The target is a DUF1805 domain-containing protein from Actinomycetes, possibly just one domain of it.

Target sequence: MLRTVALEHRGRRVVLLDSMSQVQHDDRGHILVAASNGGVESGRIAVASGCACAVFNDAGVGKDGAGIAGLETLDTAGVPAAAVGHHSARISDGADTWENGVLTHVNEAGVRAGLSVGATVADAITRLLEATA

Starting nanobody, numbered sequentially along the chain: QVQLVESGGGLAKPGGSLRLSCVATGTDSSSSFMGWYRQAPGKDRELVAEILRGGVKRYADSVKGRFTISRDDAKNAVYLQMSDLKSEDTAVYYCNIFPVELTDTGISPSNYWGQGTRVTVSS

Co-folded model of the target and the binder:
């Protein structure tokens, strides 16, 4: 099974996923850029994976913020997380999320880690990797 | 076949205490999240408390300082100690567990709910 790694910096990989269903045991400690909605289930899966950071699609935010509820789930676990705007990147397309996604939401752990709304995913994650080196 | 067995609900007076228990059987996977939700008549189901593997806890603002969640991974169980009960705590309480199995090829998440246990707080 082929896996897409967008970047590796000092042993920490940025793993592009078309869906959170593709998370694997070896993703522990790495950064997930996933083209799934950022709902509670995606957040719970990301926490269970032991990832260092996760990026989702906001899916238009949805009723009661359902498309970004996973950001708070990750915040409870102290994990930086963000979501891209649904017009900036396609659902089910991890490469598009990485290359073209623009952050519309960031959890508090993500803010502390240097993620900011309005940044592209690639810029934000590259900066995060360089700062934590 | 996964089954969640809830216990500990019932009638309490204001200021009283109850302890809810939920034991999951039929799954080999430890749950990454365990928790309690509640639903009062005419209201939507709401999170009361959740606890992650590793012990990190989150509480609804309305119960913070009065309720304590804990888990026992060896028994696949989650508990809710409720103290200083108020009439507003009257609801059906639901156990929730979320086991996740990670493999070399993907993930198998599941989301299980108990049938509910009624808590009534009245004078």
């Amino acid at each position: 099974m082929l896996r897409t790694v967008a970047l590796e910096h000092r042993g920490r990989r940025v793993v592009l996923l078309d869906s959170m269903s593709q998370v694997q045991h070896d993703d522990r400690g790495h950064i997930l850029v996933a083209a799934s909605n950022g709902g509670v289930e995606s957040g719970r899966i990301a926490v269970a994976s032991g990832c260092a950071c996760a990026v989702f699609n906001d899916a238009g935010v949805g009723k009661d913020g359902a498309g970004i509820a996973g950001l708070e789930t990750l915040d409870t676990a102290g994990v930086p997380a963000a979501a891209v705007g649904h017009h900036s990147a396609r659902i089910s397309d991890g490469a598009d999320t990485w290359e073209n996604g623009v952050l519309t939401h960031v959890n508090e752990a993500g803010v502390r880690a240097g993620l900011s709304v309005g940044a592209t995913v690639a810029d934000a994650i590259t900066r995060l990797l360089e700062a934590t080196a | 076949q996964v089954q969640l067995v809830e216990s500990g609900g019932g009638l309490a007076k204001p200021g009283g205490s109850l302890r809810l228990s939920c034991v999951a059987t039929g799954t080999d996977s430890s749950s990454s999240f365990m928790g309690w939700y509640r639903q009062a008549p005419g209201k939507d189901r709401e999170l009361v408390a959740e606890i992650l593997r590793g012990g990190v806890k989150r509480y609804a603002d309305s119960v913070k300082g009065r309720f304590t969640i804990s888990r026992d991974d060896a028994k696949n169980a989650v508990y809710l100690q409720m103290s200083d009960l108020k009439s507003e705590d009257t609801a059906v309480y639901y156990c929730n567990i979320f086991p996740v199995e990670l493999t070399d090829t993907g993930i198998s998440p599941s989301n299980y709910w108990g049938q509910g246990t009624r808590v009534t707080v009245s004078s």

Nothing here has been measured: every structure and every effect on binding is a model's prediction.

In the binder's CDR3, F98 rests against the target's E41, R44 and I45, while N111 only grazes R44. Is F98M/N111D better, worse or the same for binding than the parent, our best design so far?

Prediction: Much worse. The model cannot place this candidate reliably, so there are no new contacts to read. Flexible methionine may cover the target's helix less well than a flat ring, but the added charge could also be responsible.

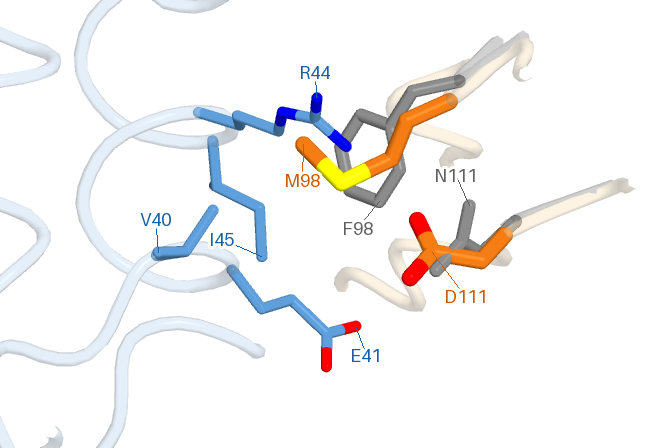
F98M/N111D laid onto the parent's pose near target E41, R44 and I45, with old side chains gray, new ones orange and target residues blue. These views use one predicted model apiece and draw its polar contacts as dashes; a bond that most other predictions lack is treated as absent in the text.

The binder's L52, in CDR2, lies against target T76 and A77, and L102, in CDR3, against target V23, H25 and S49. Would L52G/F98Y/L102F, which also alters the ring beside target R44, bind less well than the parent?

Prediction: Yes, far less well. No dependable pose emerges. Glycine removes a hydrophobic side chain and tyrosine adds a hydroxyl that needs room and a partner, but we cannot blame any one of the three swaps.

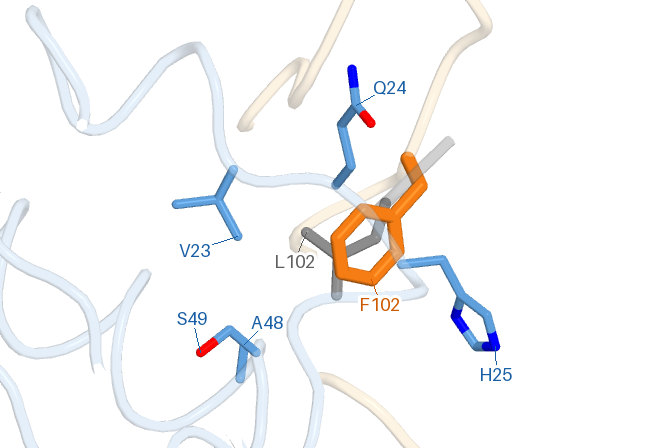
L102F with target V23, Q24, H25, A48 and S49.

Stay in CDR3, where L102 meets target V23, H25 and S49, and T105 brushes target Q24. What is the net effect of L102A/T105V?

Prediction: A large net loss in binding. The complex becomes uncertain. Alanine probably cannot span the space leucine fills, though valine's removal of the threonine hydroxyl may matter too.

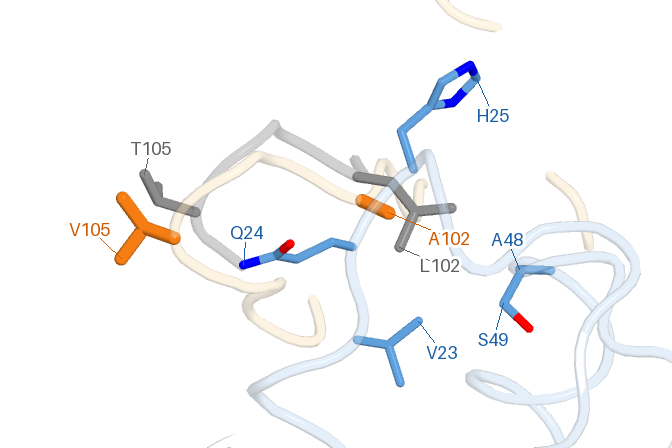
L102A/T105V beside target V23, Q24, H25 and S49.

The binder's F98 and I107 both touch target I45, with F98 also reaching E41 and R44, and I107 reaching S21. How does F98E/I107T compare with the parent?

Prediction: It probably underperforms, and by a wide margin. The model finds no convincing arrangement. Glutamate might seem a partner for target R44, but it would also sit near acidic E41, and both swaps take hydrophobic surface away from I45.

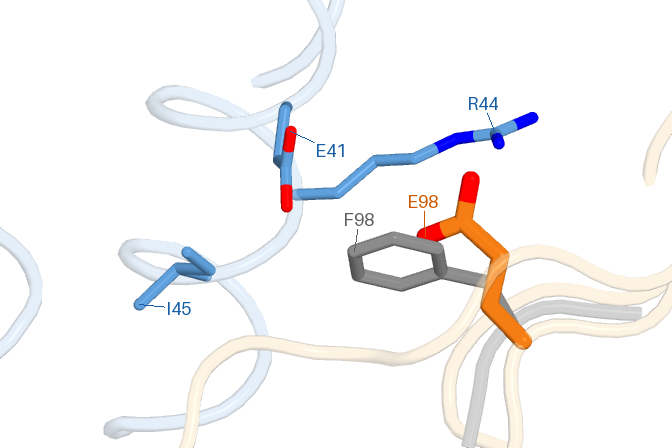
F98E laid onto the parent's pose, with target E41, R44 and I45.

Now take CDR1, where S32 skims target A48 and F33 leans on target R44, V47 and T73. Does S32W/F33L favour binding or disfavour it?

Prediction: It strongly disfavours it. The binder's position is left unresolved. Tryptophan may be too bulky so close to the helix, and leucine may fit differently from the ring; this pair cannot separate those ideas.

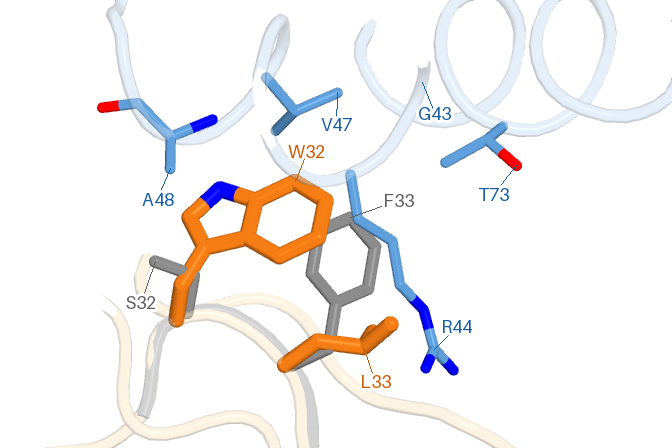
S32W/F33L laid onto the parent's pose, near target R44, V47, A48 and T73.

The binder's N96, in CDR3, hydrogen-bonds to target R44. Can you tell me whether N96Q is better, worse or the same?

Prediction: Worse. This single swap leaves no trustworthy pose. Glutamine keeps the amide but adds a methylene, suggesting that reach matters at an arginine also held by the binder's Y37 and E50.

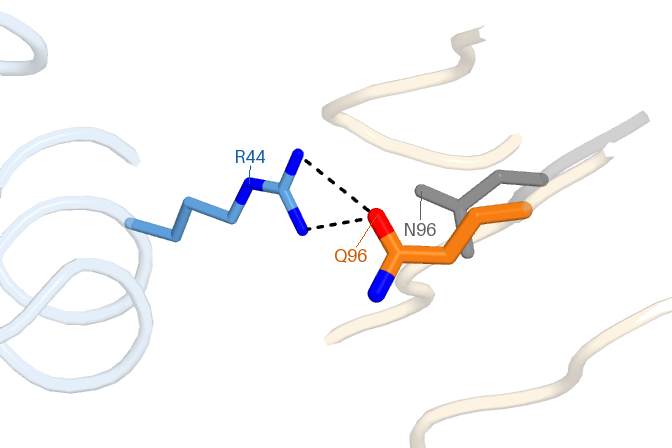
N96Q beside target R44.

The binder's S32 lightly touches target A48, L102 sits against target V23, H25 and S49, and G106 grazes target S21, V23 and Q24. Would S32T/L102Q/G106P bind less well than the parent?

Prediction: Yes, much less well. Again the model is unsure where the binder goes. Glutamine makes a hydrophobic contact polar, and proline restricts a backbone that glycine leaves free. Either could upset CDR3, and threonine's part is unknown.

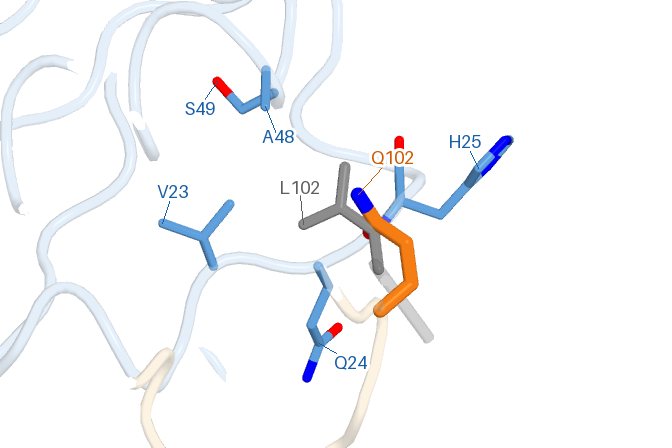
L102Q laid onto the parent's pose, with target V23, H25 and S49.

Next to the lightly engaged G106, the binder's I107 nestles against target S21 and I45. What is the net effect of G106R/I107T?

Prediction: Essentially no net effect on binding. Yet the pose is different, and neither new residue keeps a consistent contact with the target. The contacts do not explain the tie, which says little about whether these swaps suit the original pose. We keep the parent.

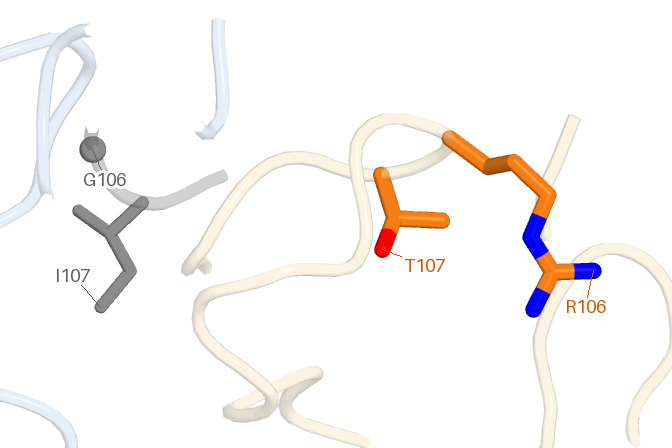
G106R/I107T with the old binder laid onto the new pose, and no target residue near enough to draw.

The binder's D104, in CDR3, has a backbone hydrogen bond to target Q24. How would you rate D104W against the parent?

Prediction: It probably underperforms badly. No reliable complex is found. A backbone bond need not depend on the side chain, so the likelier trouble is that a large indole crowds or reshapes the loop.

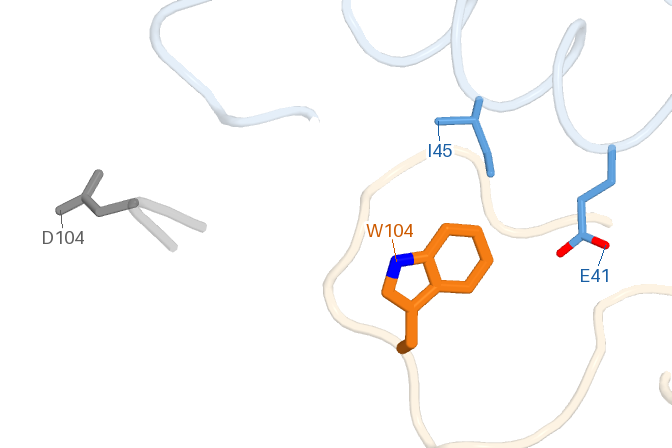
D104W laid onto the parent's pose, with target E41 and I45.

In CDR2, R58 forms a salt bridge with target E72; in CDR3, L102 and D104 engage the target around V23, Q24 and H25. Does R58K/L102K/D104L favour binding or disfavour it?

Prediction: It disfavours it heavily. The model settles on no clear pose. Lysine at 58 keeps the charge but loses arginine's geometry, lysine at 102 puts charge into a hydrophobic contact, and leucine replaces an acid. Their separate costs are unknown.

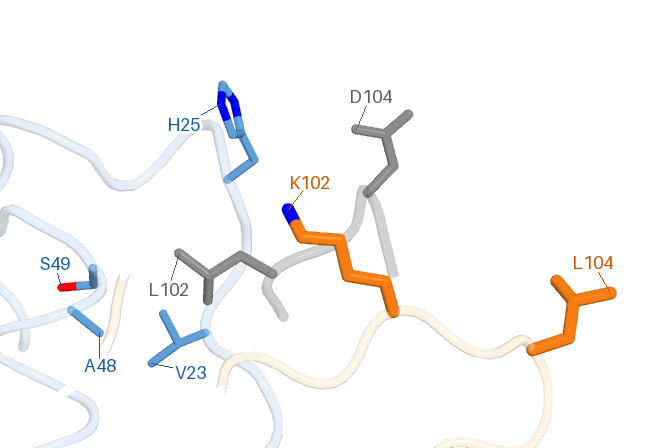
L102K/D104L laid onto the parent's pose, near target V23, H25, A48 and S49.

Consider the binder's L102 by itself, against target V23, H25 and S49. Is L102F better, worse or the same?

Prediction: Better. The ring lies against target Q24, H25 and S49. Binder I107 gains a backbone-to-backbone hydrogen bond with target S21, while the backbone bonds from T103 to target H25 and D104 to target Q24 disappear. The broader side chain seems to fill this site better and reseat the loop. The earlier loss with L52G/F98Y/L102F therefore probably came from its other swaps. L102F becomes the parent.

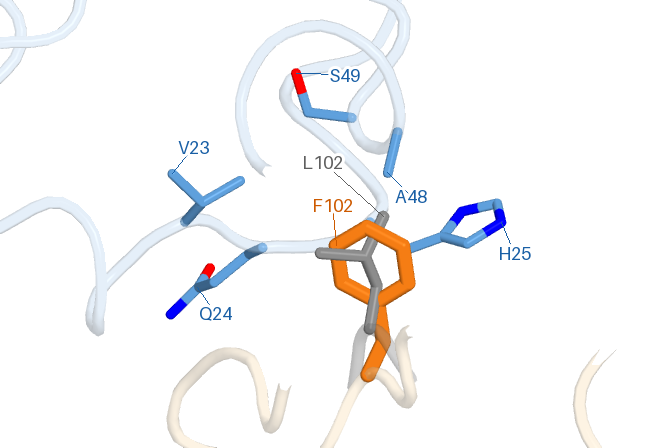
L102F among target V23, Q24, H25, A48 and S49.

In this parent, S32 grazes target A48, V56 in CDR2 rests on target T76, and D104 now only brushes target Q24. Would S32D/V56A/D104S bind less well?

Prediction: No, it would bind better. D32 makes fuller contact with target A48, A56 still reaches T76, and S104 stays marginal, although I107 loses its backbone bond to target S21. The closer fit at A48 may help, but no swap can take the credit alone. All three are carried forward.

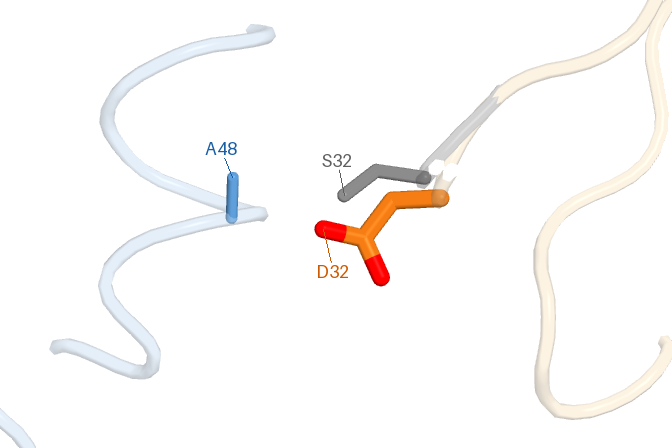
S32D next to target A48.

The binder's K57 skims target T76, R58 is salt-bridged to target E72, and F102 now covers target Q24, H25, A48 and S49. What is the net effect of K57E/R58F/F102L?

Prediction: A large net loss in binding. The pose becomes doubtful. This candidate undoes the helpful phenylalanine and removes the positive partner of target E72 while adding an acid next door, so several causes are plausible.

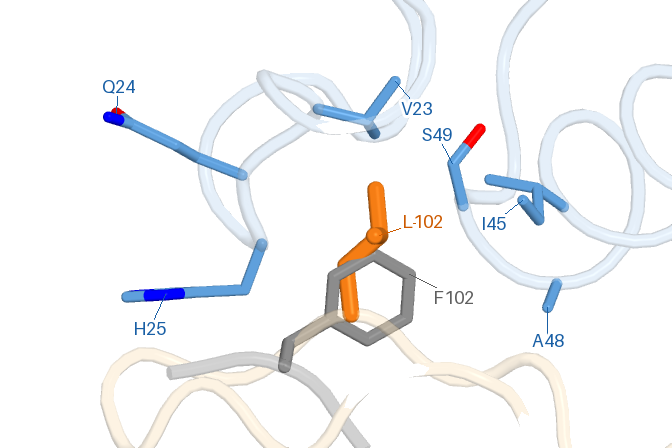
F102L laid onto the parent's pose, with target Q24, H25, A48 and S49.

The binder's A56 touches target T76, while T105 brushes target Q24 and G106 grazes target S21, V23 and Q24. How does A56S/T105S/G106P compare with the parent?

Prediction: It probably underperforms by a long way. The pose shifts: S56 only skims T76, S105 has no lasting target contact, and P106 just brushes S21. Both candidates carrying G106P fare poorly, which hints that the loop dislikes proline here, though that swap never comes alone.

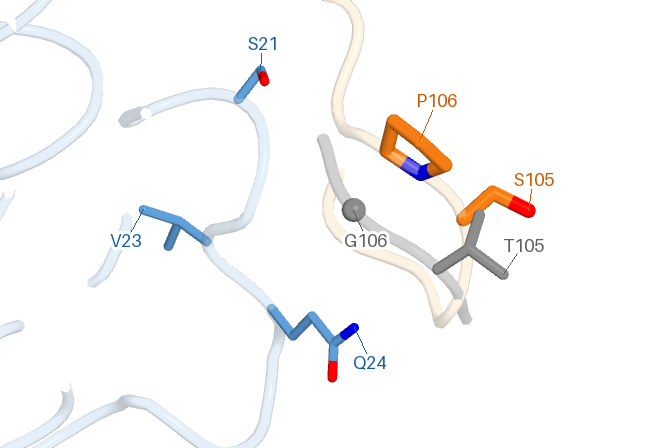
T105S/G106P near target S21, V23 and Q24.

The binder's F33 leans on target R44, V47 and T73, whereas P99, in CDR3, has no regular contact with the target. Does F33I/P99S favour binding or disfavour it?

Prediction: It favours it. I33 keeps R44 and V47 but lets go of T73, and S99 remains out of contact. Binder R58 now also rests on target T76, and I107 forms backbone-to-backbone hydrogen bonds with target S21 and V23. Meanwhile F98 loses target E41, and F102 loses A48 and S49. A smaller residue at 33 or a freer backbone at 99 may let the loops resettle. Both swaps are kept.

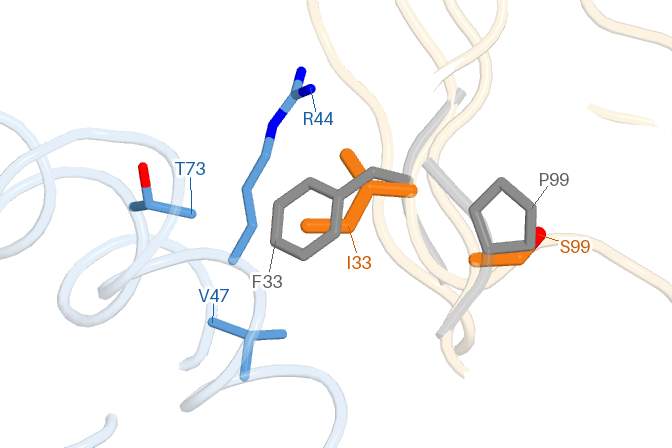
F33I/P99S with target R44, V47 and T73.

That candidate, S32D/F33I/V56A/P99S/L102F/D104S relative to the start, is the best overall. It is predicted to bind far better than the starting nanobody, with a confidently modelled interface.

Final sequence: QVQLVESGGGLAKPGGSLRLSCVATGTDSSSDIMGWYRQAPGKDRELVAEILRGGAKRYADSVKGRFTISRDDAKNAVYLQMSDLKSEDTAVYYCNIFSVEFTSTGISPSNYWGQGTRVTVSS

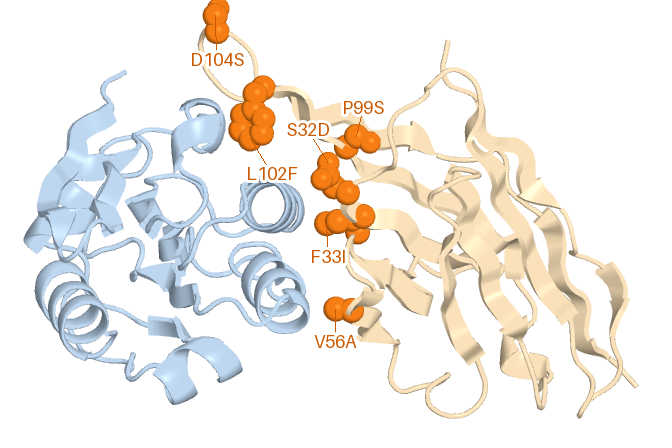
The whole final complex, target pale blue and binder pale orange, with side chains that differ from the start as orange spheres.

So what does this target want? The predictions favour surrounding its R44 with hydrogen bonds from binder Y37 and N96 and a salt bridge from E50. Around that centre, they favour hydrophobic binder residues: I33 against target V47, F98 and P109 against I45, and V100 against A48. On one flank, binder L52 and A56 cover target T76, and R58 pairs with E72. On the other, binder F102 meets target V23, Q24 and H25, while I107 offers its side chain to I45 and its backbone to S21 and V23.

The clearest predicted preferences, from single swaps, are phenylalanine over leucine at binder position 102, asparagine over glutamine at 96, and no tryptophan at 104. More tentatively, since the swaps came in groups, the predictions favour keeping F98 and R58 and avoiding tryptophan at 32, small or polar residues at 102, and proline at 106.